The target was protein singles bar, from Diptera, and the starting binder was a minibinder of 63 residues.

Target sequence: MASFGVRGMGQPLGIRICCCRVCTCINFGFVLSRIGLLKLMQLGLAMLCEGLLIRYGVPYADSIGQALTSFLATTGHCFTTTGILLLCYAFSDKSYSLIRQSLFETLFNGLASCMYFSSSSYMGFACVVWLHPQFLVRPGFWAYPAMTACYYMGYAAGILHALDAYLAFRHFRGAR

Starting binder sequence: NKYDKAKKMLIKTFIVNIITIIKLLKILKKKYNGGDENADEDVIKLFVDHFAALFAVQQDYNQ

No binding was measured for any of these designs; the structures and the effects described are both the output of a prediction model.

The first mutant carried two mutations in the binder's second helix: arginine in place of Val43, which had rested against the target's Leu103 and Phe104, and tryptophan in place of Phe51, which had touched the target's Leu111. Engineered into the parent sequence (the best design at each stage), the pair was predicted to loosen binding to the target severely, and the parent was kept. The model could not place either new side chain with confidence. A likely reason is that the charged arginine suited the greasy Leu103 and Phe104 poorly, but the share owed to tryptophan is unknown.

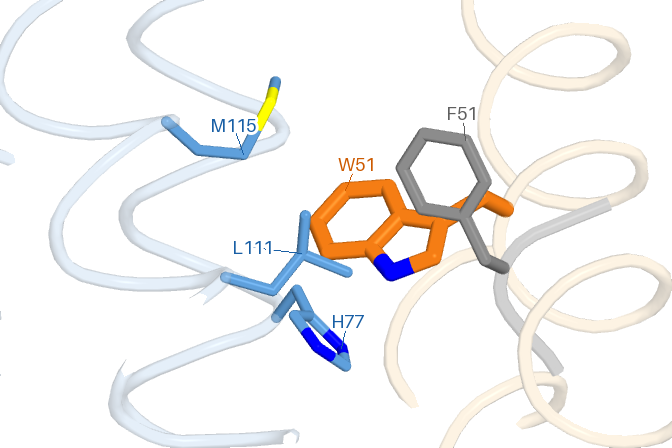
Close-up of tryptophan in place of the binder's Phe51 (old side chain gray, new one orange), with the target's His77, Leu111 and Met115 in blue. In every panel, a dashed line is a polar contact in that particular model; only those that persist from model to model count as bonds in the text.

The next mutant had threonine in place of Ile21, a first-helix residue lying against the target's Ile84 and Phe104. Note on threonine in place of Ile21: predicted binding stayed about where it was, and the parent sequence was retained. Thr21 still met Ile84 but no longer Phe104. Threonine keeps a methyl group, which may have preserved enough nonpolar contact.

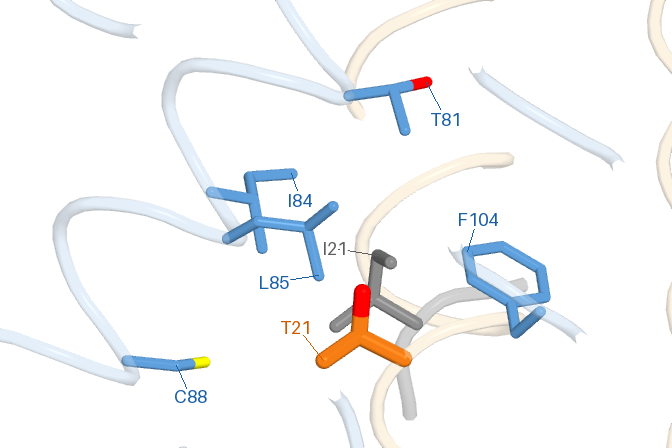
Close-up of threonine in place of the binder's Ile21, with the target's Thr81, Ile84, Leu85, Cys88 and Phe104.

Lysine in place of Leu28 was then combined with asparagine in place of Gln58. Leu28, in the first helix, had covered the target's Leu98, Ile99 and Ser102; Gln58, in the second, had touched the target's Ala73. The double mutation appeared strongly detrimental to predicted binding and was dropped. Neither new residue settled into a reliable position. Placing a lysine charge beside Leu98 and Ile99 probably contributed, although the pair was not separated.

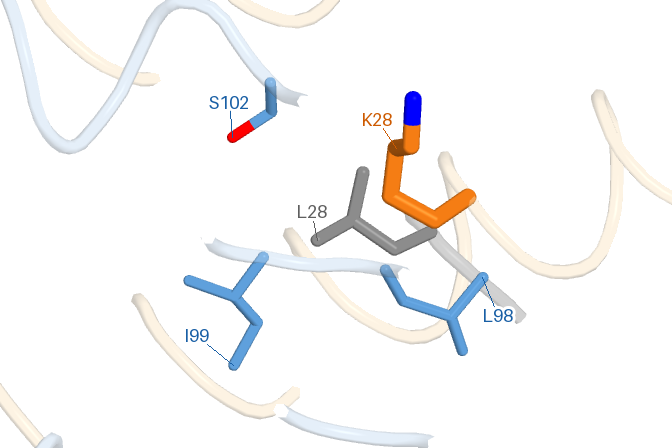
Close-up of lysine in place of the binder's Leu28, with the target's Leu98, Ile99 and Ser102.

Another double mutant had asparagine in place of Leu24, which had contacted the target's Ile99 and Phe104 from the first helix, and methionine in place of Val43, which had contacted the target's Leu103 and Phe104 from the second. With both mutations in the binder, its complex with the target was predicted to form less readily, so the parent sequence stood. The modelled positions of both residues became uncertain. Polar asparagine was probably a poor match for Ile99 and Phe104; whether methionine also did harm cannot be told.

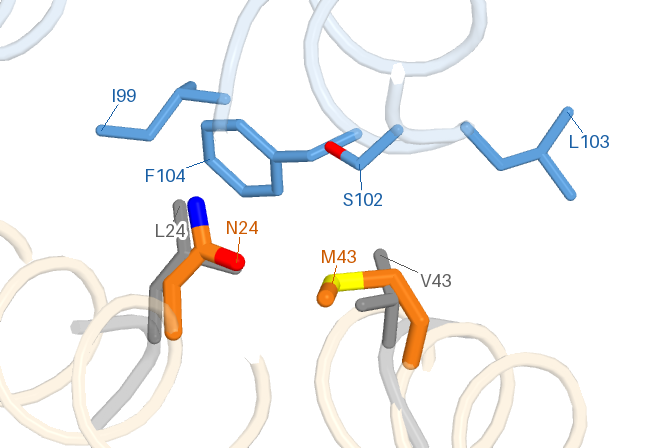
Close-up of asparagine in place of the binder's Leu24 and methionine in place of its Val43, with the target's Ile99, Ser102, Leu103 and Phe104.

Serine in place of Asn17 was tested with leucine in place of Tyr61. Asn17, in the first helix, had hydrogen-bonded to the target's Thr81; Tyr61, near the end of the second, had lain against the target's Thr69. Engineered into the parent sequence, the two mutations were predicted to preserve binding to the target, roughly unchanged, and were not carried forward. Ser17 hydrogen-bonded to both Thr80 and Thr81, while Leu61 had no lasting contact with the target. Serine's small polar side chain plausibly suited the two threonines.

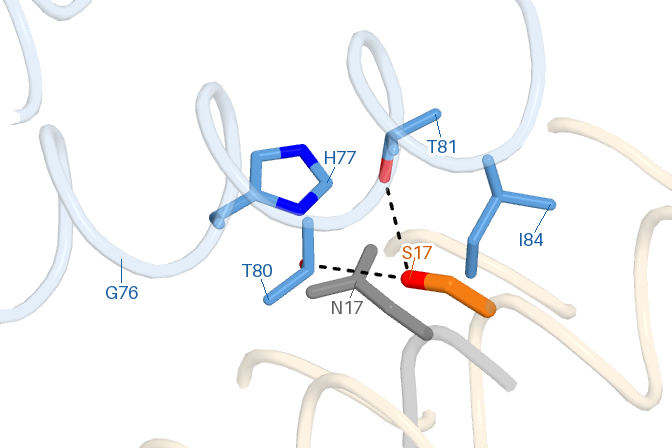
Close-up of serine in place of the binder's Asn17, with the target's Gly76, His77, Thr80, Thr81 and Ile84.

A single mutation followed in the first helix: valine in place of Leu10, which had rested against the target's Glu50. Note on valine in place of Leu10: predicted binding went down, and leucine was kept. The model gave Val10 no dependable placement. Valine is the shorter side chain and may have filled the space beside Glu50 less well.

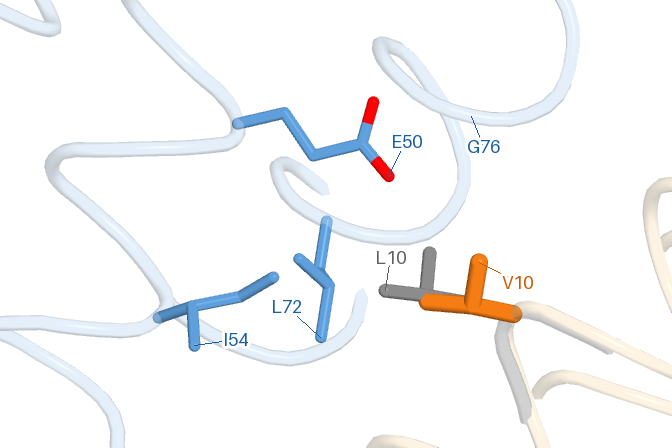
Close-up of valine in place of the binder's Leu10, the mutant laid onto the parent's pose, with the target's Glu50, Ile54, Leu72 and Gly76.

Position 17 was revisited with aspartate in place of Asn17, whose partner was the target's Thr81. The mutation appeared inconsequential for predicted binding, and the parent sequence continued unchanged. Asp17 kept the hydrogen bond to Thr81 and also lay against Thr80 and Thr81. Aspartate is close to asparagine in size and likewise polar, which probably explains the tolerance.

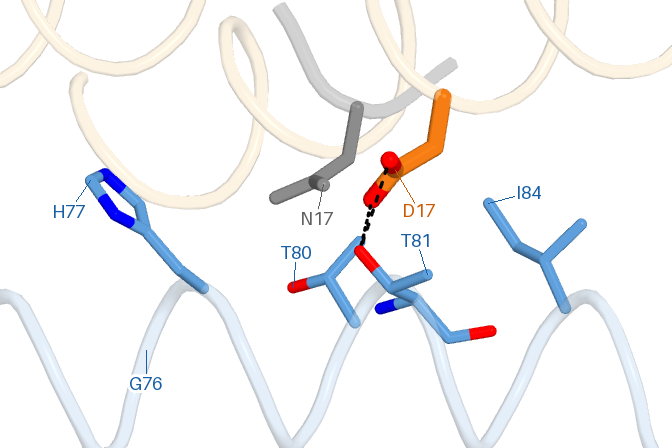
Close-up of aspartate in place of the binder's Asn17, with the target's Gly76, His77, Thr80, Thr81 and Ile84.

The next pair was methionine in place of Leu28, which had covered the target's Leu98, Ile99 and Ser102, and isoleucine in place of Tyr61, which had touched the target's Thr69. With both mutations in the binder, its complex with the target was predicted to form about as readily, and neither was adopted. Met28 held Leu98 and Ser102 but not Ile99, whereas Ile61 made no stable contact. Elsewhere, the binder's Ile21 reached Ile99, its Lys29 reached Leu98 and its His50 hydrogen-bonded to Thr81. Methionine is nonpolar like leucine, so the surface at position 28 probably kept its character.

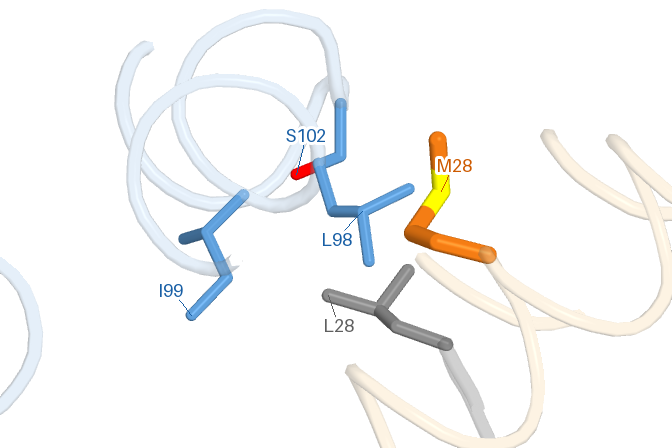
Close-up of methionine in place of the binder's Leu28, with the target's Leu98, Ile99 and Ser102.

Two second-helix residues were changed next: serine in place of Asp40, which had met the target's Leu103 and Phe172, and tyrosine in place of Phe47, which had spanned the target's Phe104, Leu107, Phe108 and Leu111. Engineered into the parent sequence, the pair was predicted to preserve binding to the target at about the same level, and the parent was retained. Ser40 kept only a marginal contact with Phe172, but Tyr47 touched all four of the earlier residues. Tyrosine's aromatic ring probably stood in for that of phenylalanine.

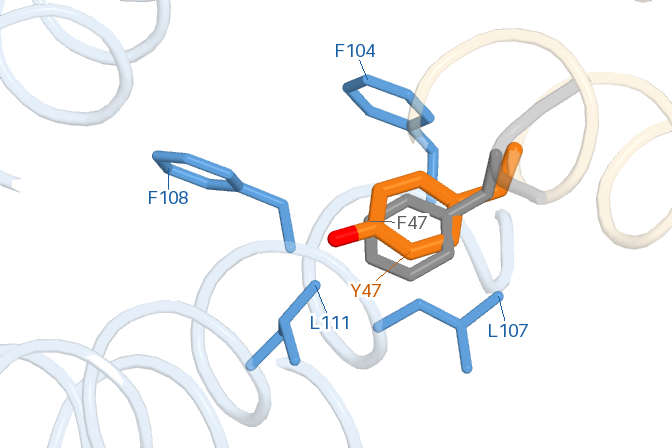
Close-up of tyrosine in place of the binder's Phe47, with the target's Phe104, Leu107, Phe108 and Leu111.

Serine in place of Ala6 was paired with isoleucine in place of Val43. Ala6, in the first helix, had only grazed the target's Leu72; Val43 had rested on the target's Leu103 and Phe104. Note on serine in place of Ala6 with isoleucine in place of Val43: predicted binding went down, and both were discarded. Neither residue could be positioned confidently. The contacts do not show which mutation was responsible.

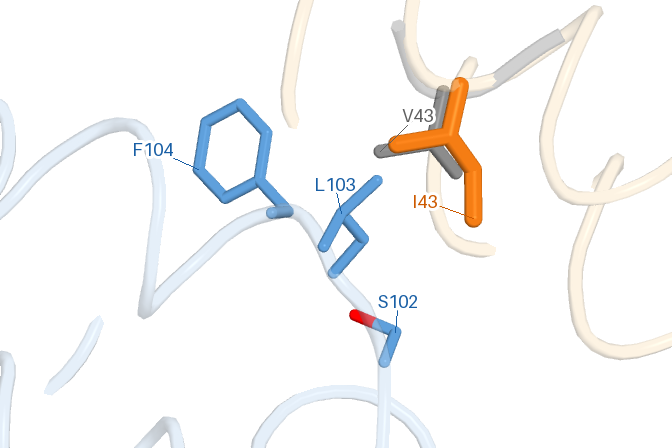
Close-up of isoleucine in place of the binder's Val43, with the target's Ser102, Leu103 and Phe104.

In the first helix, aspartate in place of Phe14 was joined to glutamine in place of Asn17. Phe14 had made slight contact with the target's Thr80, and Asn17 had hydrogen-bonded to the target's Thr81. The double mutation appeared detrimental to predicted binding, and the parent sequence was kept. Both new side chains lacked a trustworthy position. Trading a large aromatic group for a charged one may have cost nonpolar contact, but glutamine could equally have contributed.

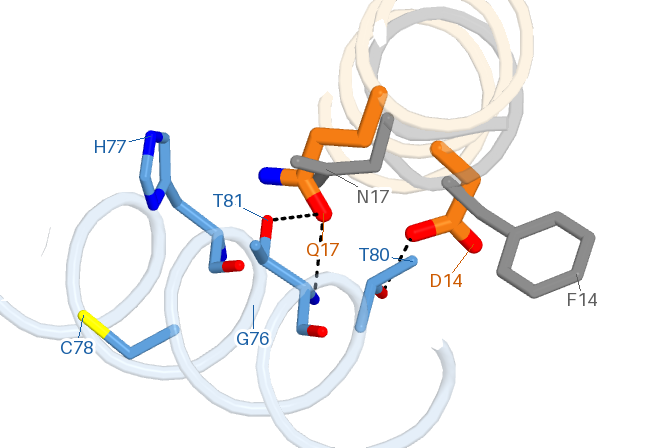
Close-up of glutamine in place of the binder's Asn17 and aspartate in place of its Phe14, with the target's Gly76, His77, Cys78, Thr80 and Thr81.

Valine in place of Leu54 was a single mutation in the second helix, where leucine had rested against the target's His77. With this mutation in the binder, its complex with the target was predicted to form more readily, and Val54 entered the parent sequence. Val54 still touched His77, so the contacts alone do not explain the gain.

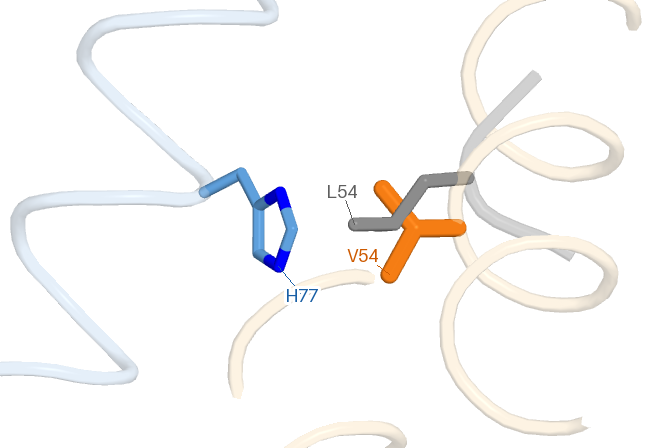
Close-up of valine in place of the binder's Leu54, with the target's His77.

That new parent received glutamine in place of Val54, the residue against the target's His77, and glycine in place of Asn62, which had both hydrogen-bonded to and lain against the target's Thr69. Engineered into the parent sequence, the pair was predicted to tighten binding to the target, and both mutations were carried forward. Gln54 still met His77, while Gly62 retained only a faint contact with Thr69. The binder's Asn17 now touched Ile84 and its Tyr61 touched Leu72. These additions may have offset the lost hydrogen bond, but the two mutations cannot be credited separately.

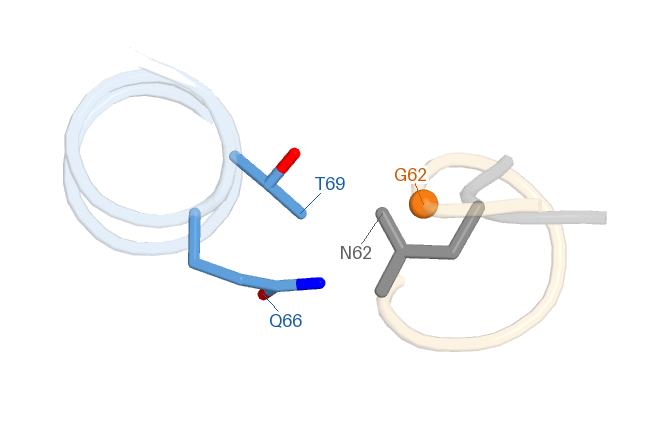
Close-up of glycine in place of the binder's Asn62, with the target's Gln66 and Thr69.

Tyrosine in place of Asn17 then came with tryptophan in place of Val43. By this stage Asn17 hydrogen-bonded to the target's Thr80 and Thr81 and also lay against them and Ile84; Val43 contacted the target's Leu103 and Phe104. Note on tyrosine in place of Asn17 with tryptophan in place of Val43: predicted binding went down sharply, and the parent sequence was unchanged. The model was unsure where either residue belonged. Both replacements are much larger than the originals, so crowding is a plausible cause.

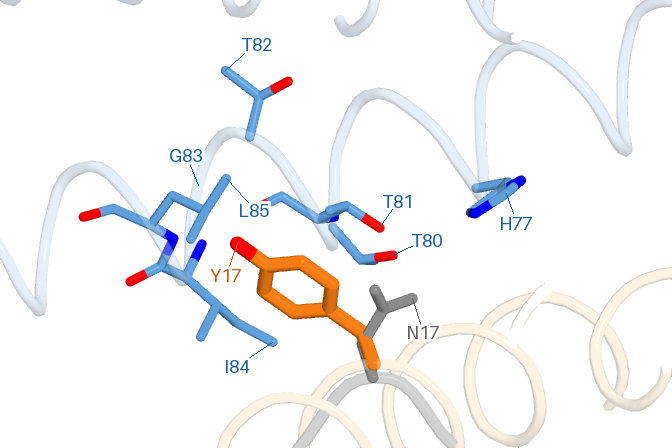
Close-up of tyrosine in place of the binder's Asn17, the mutant laid onto the parent's pose, with the target's His77, Thr80, Thr81, Thr82, Gly83, Ile84 and Leu85.

Glutamine in place of His50 was combined with valine in place of Gln54, both in the second helix. His50 had hydrogen-bonded to and lain against the target's His77, which Gln54 also touched. The double mutation appeared beneficial to predicted binding and became the new parent sequence, with Gly62 retained. Gln50 met His77 and Phe104 and hydrogen-bonded to Thr81; Val54 stayed against His77. The binder's Asn17 gained hydrogen bonds to the side chain and backbone of His77 while giving up its packing against Thr80, Thr81 and Ile84, and its Tyr3 reached Val58. The wider polar network around His77 and Thr81 may have helped, though the mutations were not tested apart.

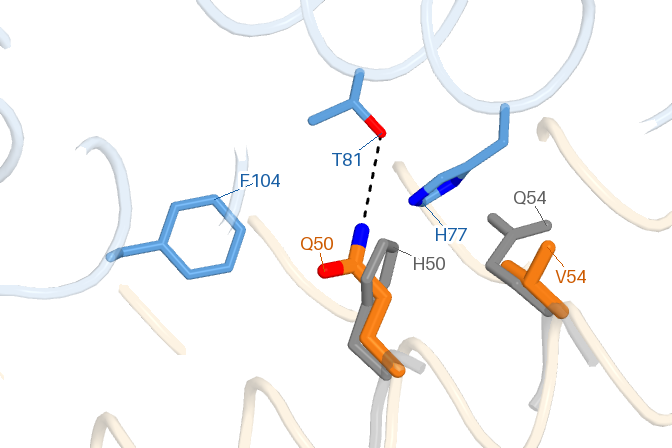
Close-up of glutamine in place of the binder's His50 and valine in place of its Gln54, with the target's His77, Thr81 and Phe104.

Glutamate was next put in place of Gln58, which rested on the target's Ala73. With this mutation in the binder, its complex with the target was predicted to form about as readily, and glutamine was kept. Glu58 still touched Ala73. The added charge had no evident cost, perhaps because glutamate is nearly the same size as glutamine.

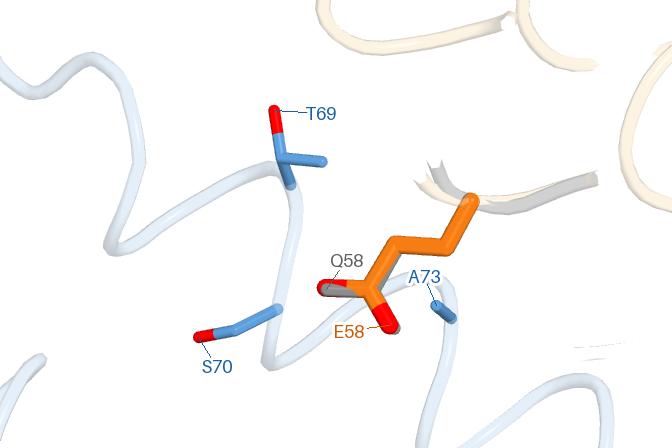
Close-up of glutamate in place of the binder's Gln58, with the target's Thr69, Ser70 and Ala73.

The last mutant had isoleucine in place of both Val43, against the target's Leu103 and Phe104, and Phe47, against the target's Phe104, Leu107, Phe108 and Leu111. Engineered into the parent sequence, the pair was predicted to preserve binding to the target, with little net change, and was not adopted. Ile43 kept both contacts; Ile47 lost only Leu111. The binder's Phe51 gained His77, Phe108 and Met115, while Leu25 lost Ser95 and Gln50 lost Phe104. Nonpolar side chains at both positions probably kept the surface compatible.

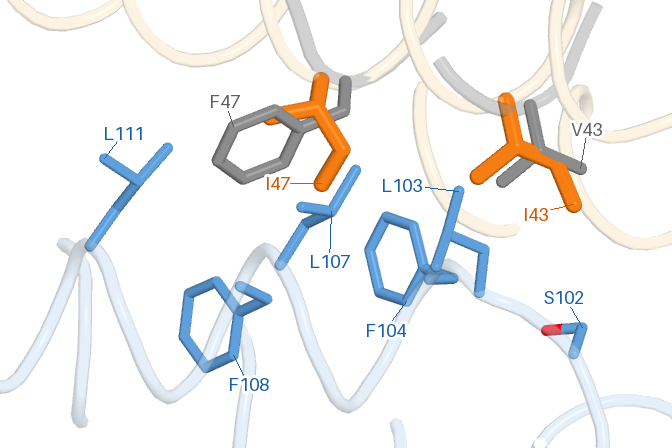
Close-up of isoleucine in place of the binder's Phe47 and Val43, with the target's Ser102, Leu103, Phe104, Leu107, Phe108 and Leu111.

The best design overall was therefore the mutant that introduced Gln50 and restored Val54. It differed from the starting binder by Gln50, Val54 and Gly62, and its predicted binding was far better.

Final binder sequence: NKYDKAKKMLIKTFIVNIITIIKLLKILKKKYNGGDENADEDVIKLFVDQFAAVFAVQQDYGQ

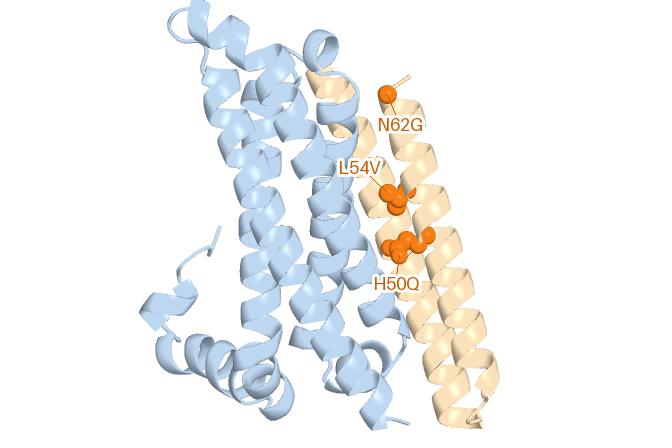
The whole final complex, with the target in pale blue, the binder in pale orange and the side chains that differ from the start as orange spheres.

For this target, the predictions favored a nonpolar face on both binder helices. Leu24, Leu28 and Val43 met the target's Leu98, Ile99, Leu103 and Phe104, where asparagine, lysine and arginine all appeared in losing pairs. Methionine at 28 was tolerated in a pair; isoleucine at 43 gave mixed results. Position 47 accepted tyrosine or isoleucine in pairs, provided the large nonpolar contact with Phe104, Leu107 and Phe108 remained. Leucine was favored over valine at position 10, while Ile21 tolerated threonine.

Near the target's His77, Thr80 and Thr81, position 17 favored a small polar side chain: asparagine, serine and aspartate held up, whereas glutamine and tyrosine occurred only in losing pairs. Valine at 54 was favored over leucine in a direct test. Glutamine at 50 and glycine at 62 belonged to improved designs, but their separate effects remain unknown. Position 58 tolerated glutamate. The predictions advise against placing charge on the Leu98 to Phe104 surface, or bulky aromatic groups at positions 17 and 43, with the caution that these warnings rest on paired mutations.